Editing a nanobody against a phage protein

The starting design is a 120-residue nanobody (VHH) that sits along a helical face of its target, a phage protein, using all three CDR loops and part of its framework. All structures and outcomes here are computed, and none has been checked by experiment.

Target sequence, possibly one domain of the protein: MNSNTKQFIYDIQQRKNNYMENGLIAIQHPKKEQSEQVIQNIVEKMDMMISLVTTYMAIESESMKELKELQEEIIHAQAYIQKRKFEETQR

Starting nanobody: QVQLQESGGGSVQAGGSLRLSCVASGSLSGIRNMDWYRQAPGKQRELVAGIFINDYLLYGDFVKGRFTISRDNAKNTVYLQMDSLKPEDTAVYYCAALKKLSPSIRVHYWGHGTQVTVSS

A model of the two together, with the target as the first chain:
Amino acid sequence: MNSNTKQFIYDIQQRKNNYMENGLIAIQHPKKEQSEQVIQNIVEKMDMMISLVTTYMAIESESMKELKELQEEIIHAQAYIQKRKFEETQR
Amino acid sequence: QVQLQESGGGSVQAGGSLRLSCVASGSLSGIRNMDWYRQAPGKQRELVAGIFINDYLLYGDFVKGRFTISRDNAKNTVYLQMDSLKPEDTAVYYCAALKKLSPSIRVHYWGHGTQVTVSS
Repeated sequence: MNSNTKQFIYDIQQRKNNYMENGLIAIQHPKKEQSEQVIQNIVEKMDMMISLVTTYMAIESESMKELKELQEEIIHAQAYIQKRKFEETQR
Repeated sequence: QVQLQESGGGSVQAGGSLRLSCVASGSLSGIRNMDWYRQAPGKQRELVAGIFINDYLLYGDFVKGRFTISRDNAKNTVYLQMDSLKPEDTAVYYCAALKKLSPSIRVHYWGHGTQVTVSS
């Protein structure tokens, strides 16, 4: 795997972790209306990151497995945030 | 089934400018971004620029402010303004659209490409 692809994967993982952390904080926020808007924005940002990875895969053939795994990580993180938000609204 | 048609390619002298256009038609619901890629003979295809539905812009490192991507949603058209062209920019330029089919599936549609040739 070349250094540009390693750097791309690292950068995307850092963004995913930051959005996940911010999403969990927003889920616990006492003002539900504001937390819903924040969560929706985070879900949209994660969707854009999934599209960025897909775009990068159009120029990278040797690291396709690693890029697909990265994309799956983002998809799972997005789903987890949505699940946690749903569970909180049931409380 | 997205159809993409590039235009605006041609030959220019180094330092010159070109404006590429890409018109999209067909089933456009679900498109997340439209991009320009380029491929020179014997080289890997590389991303030139991308524009996302949330207006996020992405440029390849080699662009260094020389190219600008934009769009006209009314015409389903994306543009690439290419300034300060160098011989190393000589390539076939492809338009691509990324369409989301499901939360986990995104597919690229490609145009046929337009040739850009920059003479020294």

Numbering runs sequentially along each chain and follows no antibody scheme. At one end of the site, the binder's Arg32, Lys100 and Arg106 form salt bridges with target Asp47. Nearby, binder Phe52 and Tyr56 cover target Met48. In the middle, CDR3 lies across target Ile50, Ser51 and Thr54, while binder Asn33 hydrogen-bonds to target Thr55. At the far end, framework residues Tyr37, Leu47 and Trp110 meet the patch formed by target Thr55, Ala58 and Ile59. Each mutant is compared with the baseline, meaning the best design so far.

1. L58Q has a strongly negative predicted effect. Binder Leu58, in CDR2, only grazes target Leu52, yet with glutamine the nanobody cannot be placed reliably. So slight a contact does not explain a loss this large. The starting design remains the baseline.

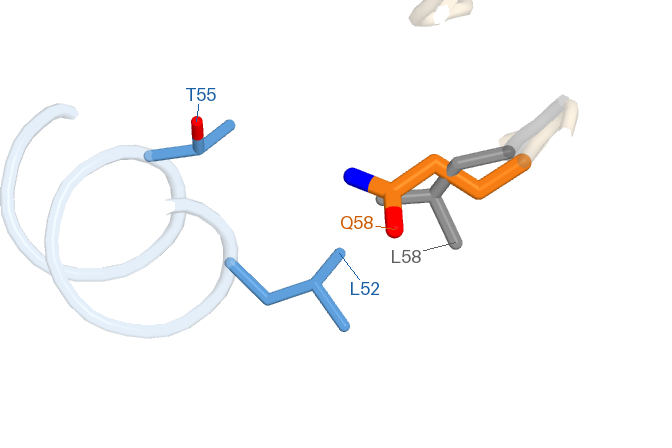
L58Q overlaid on the baseline pose near target Leu52 and Thr55, with the old side chain gray, the new one orange and target residues blue. The close-ups each come from a single predicted structure, whose polar contacts are dashed; the text follows the consensus of the predictions, so the two can differ.

2. N33D is expected to hurt badly. Asn33 in CDR1 hydrogen-bonds to target Thr55, and the mutant has no dependable binding geometry. Aspartate keeps the shape but cannot donate a side-chain hydrogen bond, and its charge may be costly against this uncharged stretch of helix.

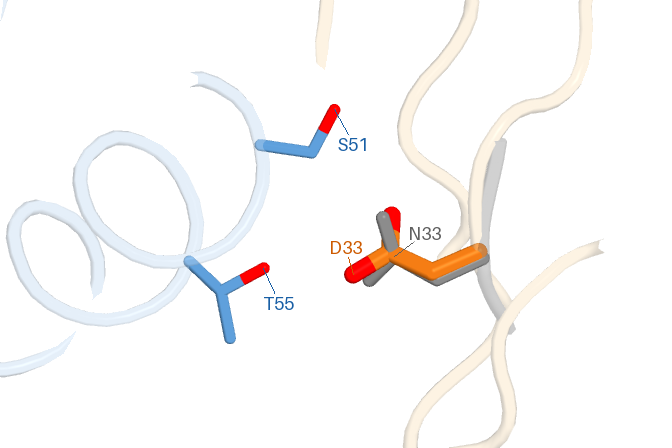
N33D overlaid on the baseline pose, with target Ser51 and Thr55.

3. With L98F, predicted binding is sharply reduced. Leu98 in CDR3 rests against target Ser51 and Thr54, whereas the mutant's position on the target is uncertain. A rigid aromatic ring may be too bulky where the loop comes this close to the helix.

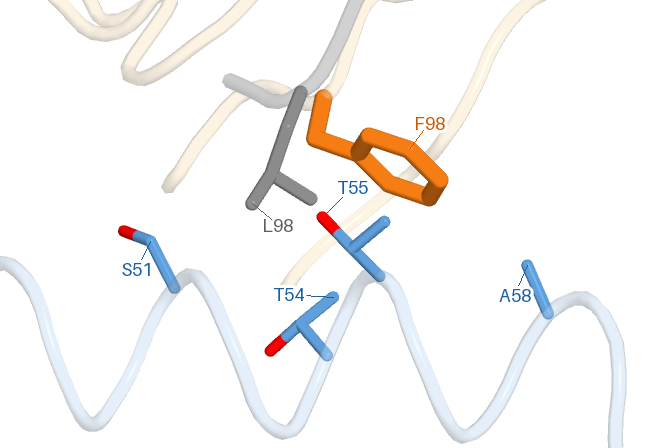
L98F beside target Ser51, Thr54, Thr55 and Ala58.

4. K100Q underperforms in silico by a wide margin. Lys100 in CDR3 forms a salt bridge with target Asp47, and no convincing complex emerges with glutamine. The neutral amide cannot form an ion pair, which suggests that positive charge matters at this position.

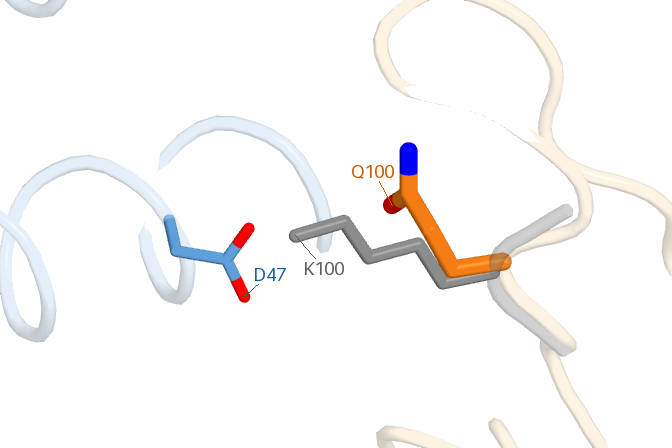
K100Q and target Asp47, shown in the baseline pose.

5. With D35E, the modelled interface improves. Asp35 in CDR1 hardly reaches target Thr55, while glutamate both hydrogen-bonds to it and lies against it. The extra methylene probably supplies the missing reach with no change in charge. Elsewhere, binder Ser104 gains a contact with target Ile75. D35E is carried forward in the baseline.

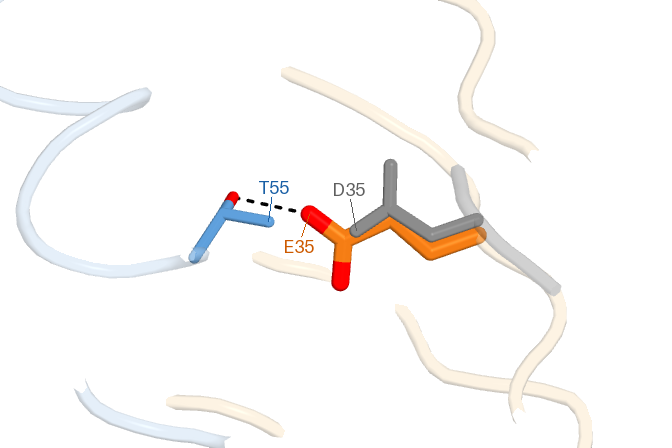
D35E next to target Thr55.

6. L58I greatly reduces predicted binding. Binder Leu58 makes only glancing contact with target Leu52, but the isoleucine mutant finds no reliable placement, and again the contacts offer little explanation. Since a polar replacement and a hydrophobic isomer both fare poorly, leucine's particular shape may support the nanobody's local structure.

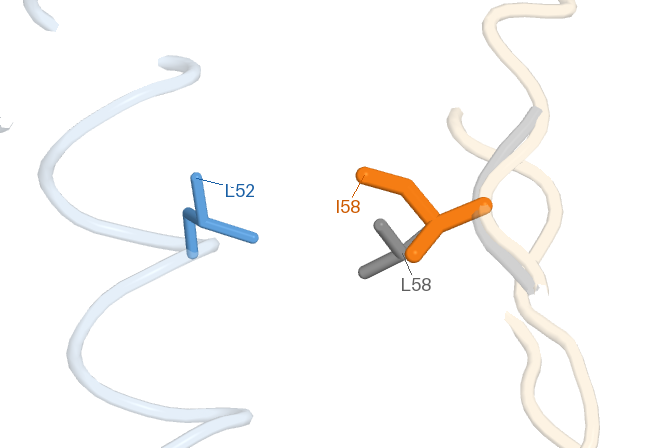
L58I overlaid on the baseline pose beside target Leu52.

7. For H108N, the predicted effect is strongly negative. His108 in CDR3 leans on target Thr54, and with asparagine the docking becomes uncertain. The smaller amide may be unable to replace the flat packing surface of the ring.

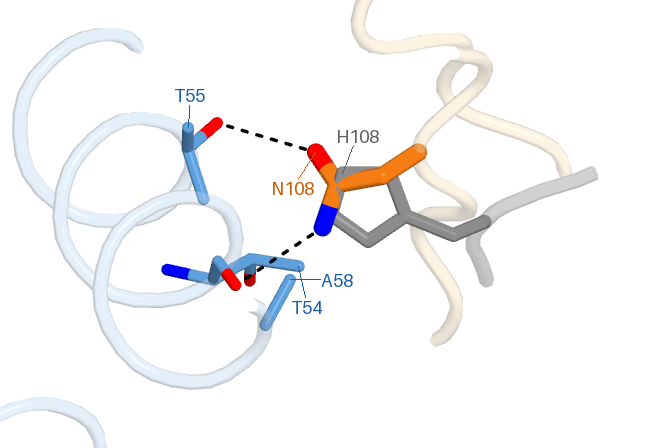
H108N with target Thr54, Thr55 and Ala58.

8. N54I underperforms the baseline in silico. Asn54 in CDR2 just brushes target Met48. Isoleucine makes fuller contact with it, but binder Ser104 loses its contact with target Ile75. The local gain may come with a shift that costs more elsewhere, so an added hydrophobic contact has to be judged across the whole interface. Asn54 stays.

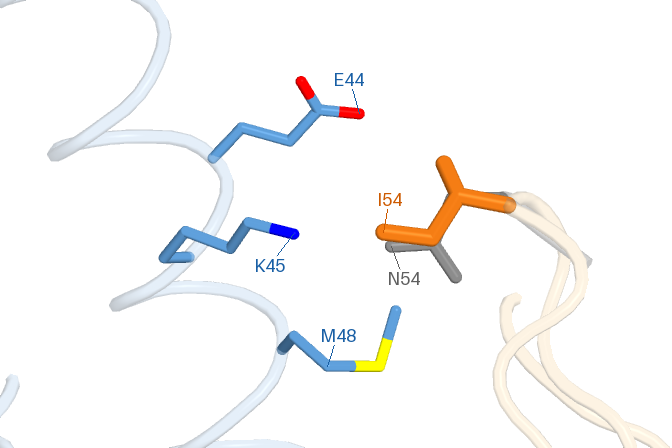
N54I near target Glu44, Lys45 and Met48.

9. R106S is expected to hurt severely. Arg106 in CDR3 forms a salt bridge with target Asp47, hydrogen-bonds to Ser51 and lies along Ile50 and Ser51. With serine, no trustworthy bound arrangement appears. The side chain is probably too small to cover this part of the helix.

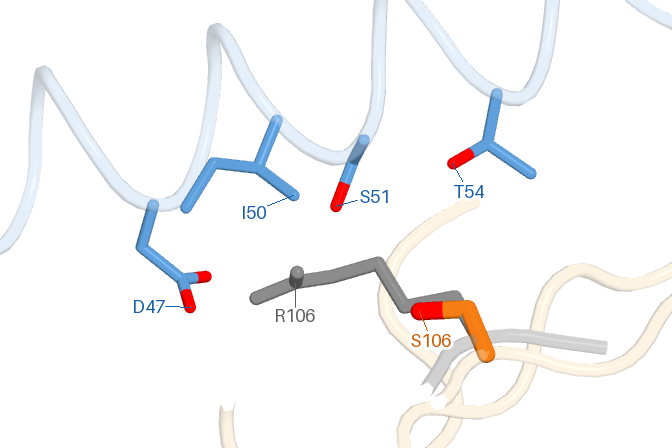
R106S overlaid on the baseline pose, with target Asp47, Ile50, Ser51 and Thr54.

10. Y56F has a positive predicted effect. This CDR2 ring sits against target Met48 both before and after the edit, so the contacts do not account for the gain. Removing the hydroxyl may simply suit the nonpolar surroundings of the methionine. The baseline now carries D35E/Y56F.

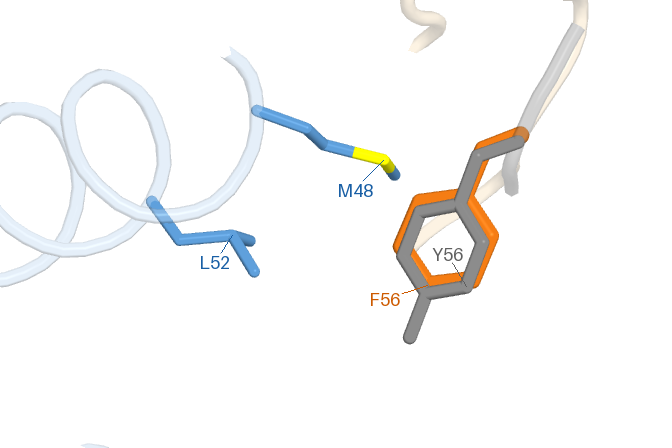
Y56F beside target Met48 and Leu52.

11. R106S, repeated on the updated baseline, again leaves predicted binding far lower. Here binder Arg106 pairs with the charge of target Asp47, hydrogen-bonds to its backbone and to Ser51, and rests on Ile50 and Thr54. The serine mutant still lacks a well-defined pose, so Y56F does not appear to compensate for the shorter side chain.

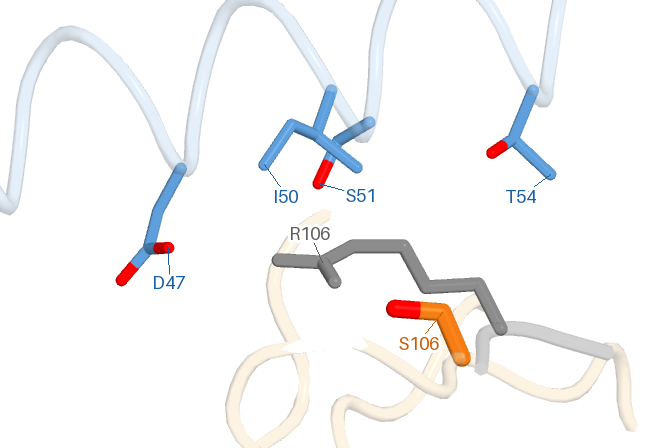
R106S with target Asp47, Ile50, Ser51 and Thr54.

12. With R32W, the modelled interface deteriorates drastically. Arg32 in CDR1 makes a salt bridge with target Asp47, and the tryptophan mutant cannot be positioned with confidence. The lost charge, the broad ring or both could be responsible.

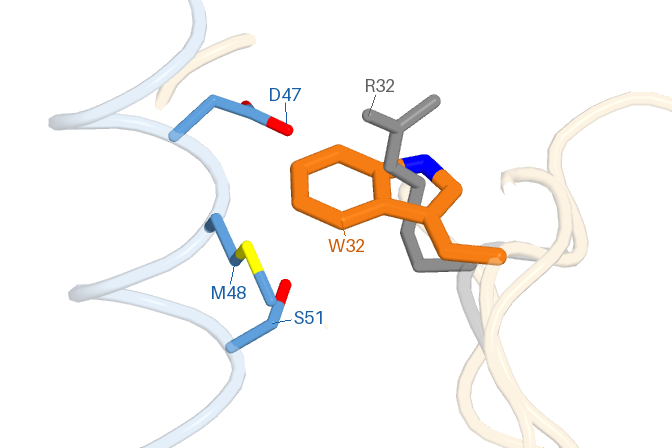
R32W overlaid on the baseline pose near target Asp47, Met48 and Ser51.

13. R106V underperforms heavily in silico. Valine can form neither the salt bridge nor the side-chain hydrogen bonds that binder Arg106 makes around target Asp47 and Ser51, and the complex is left poorly defined. Together with the serine results, this suggests that a short side chain is inadequate here, whether polar or hydrophobic.

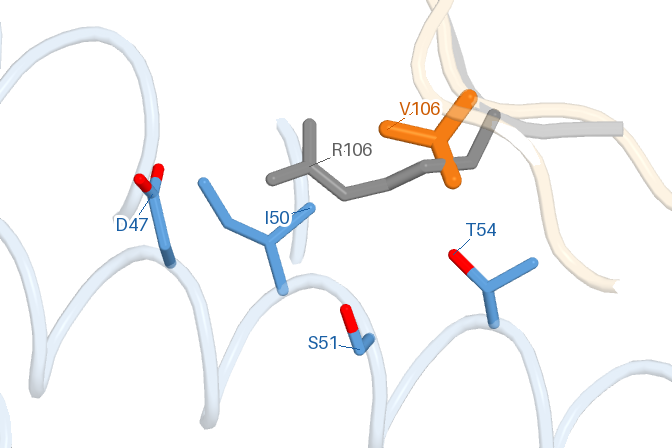
R106V beside target Asp47, Ile50, Ser51 and Thr54.

14. R106W outperforms the baseline in silico by a wide margin. Tryptophan gives up arginine's salt bridge, hydrogen bonds and contact with target Thr54, and lies against target Asp47, Ile50 and Ser51. Elsewhere, binder Arg32 gains a salt bridge with target Glu44, and binder Phe52 and Asn54 settle against target Ser51 and Met48, respectively. Binder Ser104 leaves target Ile75. Position 106 thus seems to need broad coverage more than charge, perhaps because binder Arg32 and Lys100 already pair with target Asp47. The baseline becomes D35E/Y56F/R106W.

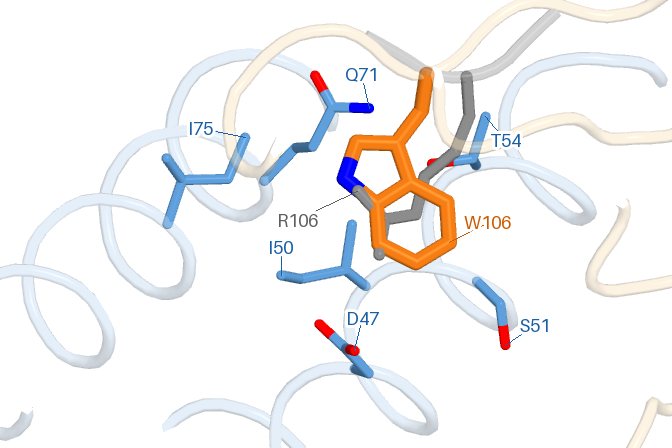
R106W with target Asp47, Ile50, Ser51, Thr54, Gln71 and Ile75.

15. K100H is expected to hurt a great deal. The salt bridge from binder Lys100 to target Asp47 gives way to a marginal contact. Binder Arg32 also loses its bridge to target Glu44, and binder Asn54 comes off target Met48. Histidine is shorter and mostly neutral, so this result, like that of K100Q, points to a need for a long, positively charged side chain.

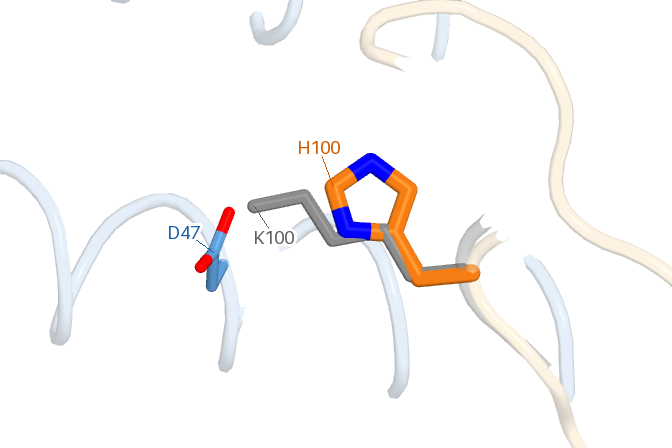
K100H next to target Asp47.

16. H108D has a large negative predicted effect. Binder His108 sits against target Thr54, while the aspartate mutant yields no credible pose. As with asparagine, losing the ring is a plausible cause, and the negative charge may add a further penalty.

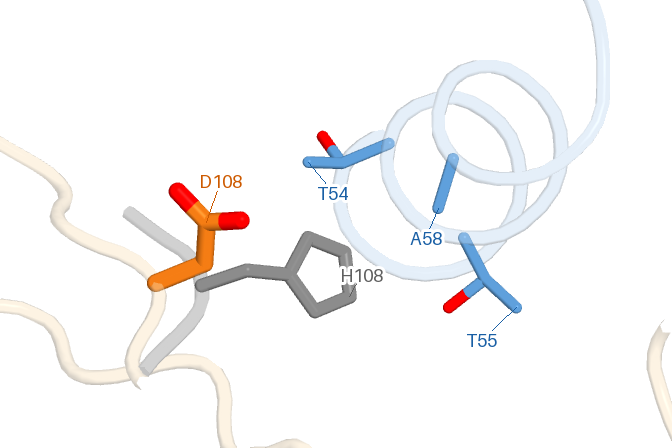
H108D overlaid on the baseline pose, with target Thr54, Thr55 and Ala58.

17. With N33H, predicted binding is much reduced. Histidine keeps the hydrogen bond to target Thr55, but binder Phe52 loses its contact with target Ser51, as does binder Asn54 with target Met48. The larger ring may nudge neighboring CDR2 away from the helix, spoiling the fit even though its own bond survives. Asn33 is retained.

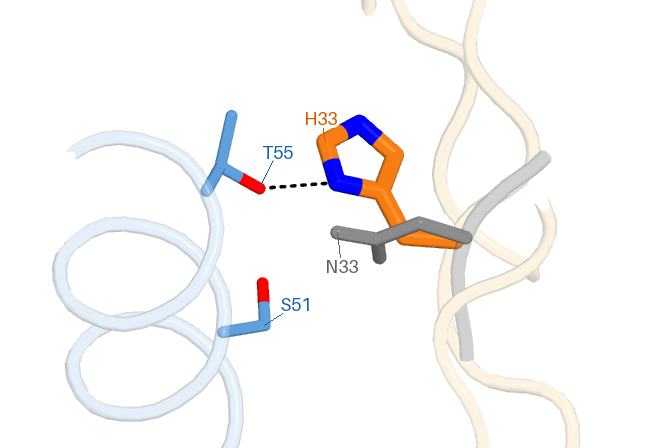
N33H near target Ser51 and Thr55.

The best design overall is D35E/Y56F/R106W. It far outperforms the starting nanobody in silico, and its interface is predicted with confidence.

Final nanobody: QVQLQESGGGSVQAGGSLRLSCVASGSLSGIRNMEWYRQAPGKQRELVAGIFINDFLLYGDFVKGRFTISRDNAKNTVYLQMDSLKPEDTAVYYCAALKKLSPSIWVHYWGHGTQVTVSS

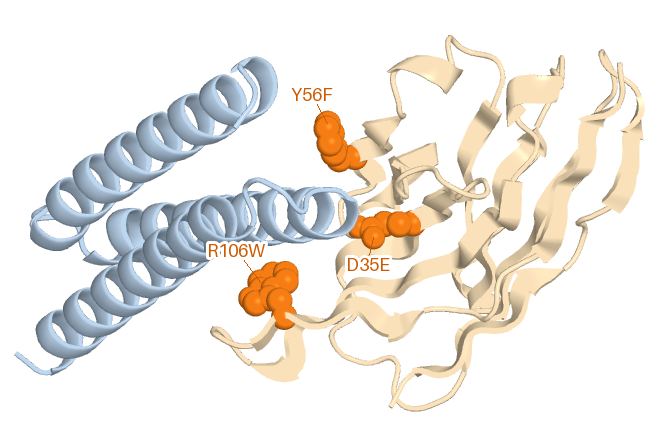
The whole final complex, with the target pale blue, the binder pale orange and the side chains changed by D35E/Y56F/R106W as orange spheres.

The predictions favor a binder that follows the changing chemistry along the target helix. At the acidic end, they favor long, positively charged side chains, with binder Arg32 reaching target Glu44 and Asp47 and binder Lys100 also pairing with Asp47. Beside these, binder position 106 does best with a large side chain covering target Asp47, Ile50 and Ser51, and tryptophan is the best of those tried. Around target Met48, the favored design presents the nonpolar rings of Phe52 and Phe56.

In the middle of the site, the models prefer a close match in size. Binder Asn33 and Glu35 hydrogen-bond to target Thr55, and binder Leu98 and His108 fit against target Thr54. At the far end, framework Tyr37, Leu47 and Trp110 cover the patch around target Ala58 and Ile59, and binder Arg45 hydrogen-bonds to the backbone of target Ala58, although no mutant tests these framework positions.

The predictions argue against removing the binder's positive charges at 32 and 100, shrinking 106 or 108, enlarging 33 or 98, placing an acid at 33, or putting isoleucine at 54. They also favor keeping binder Leu58, despite how little of the target it touches.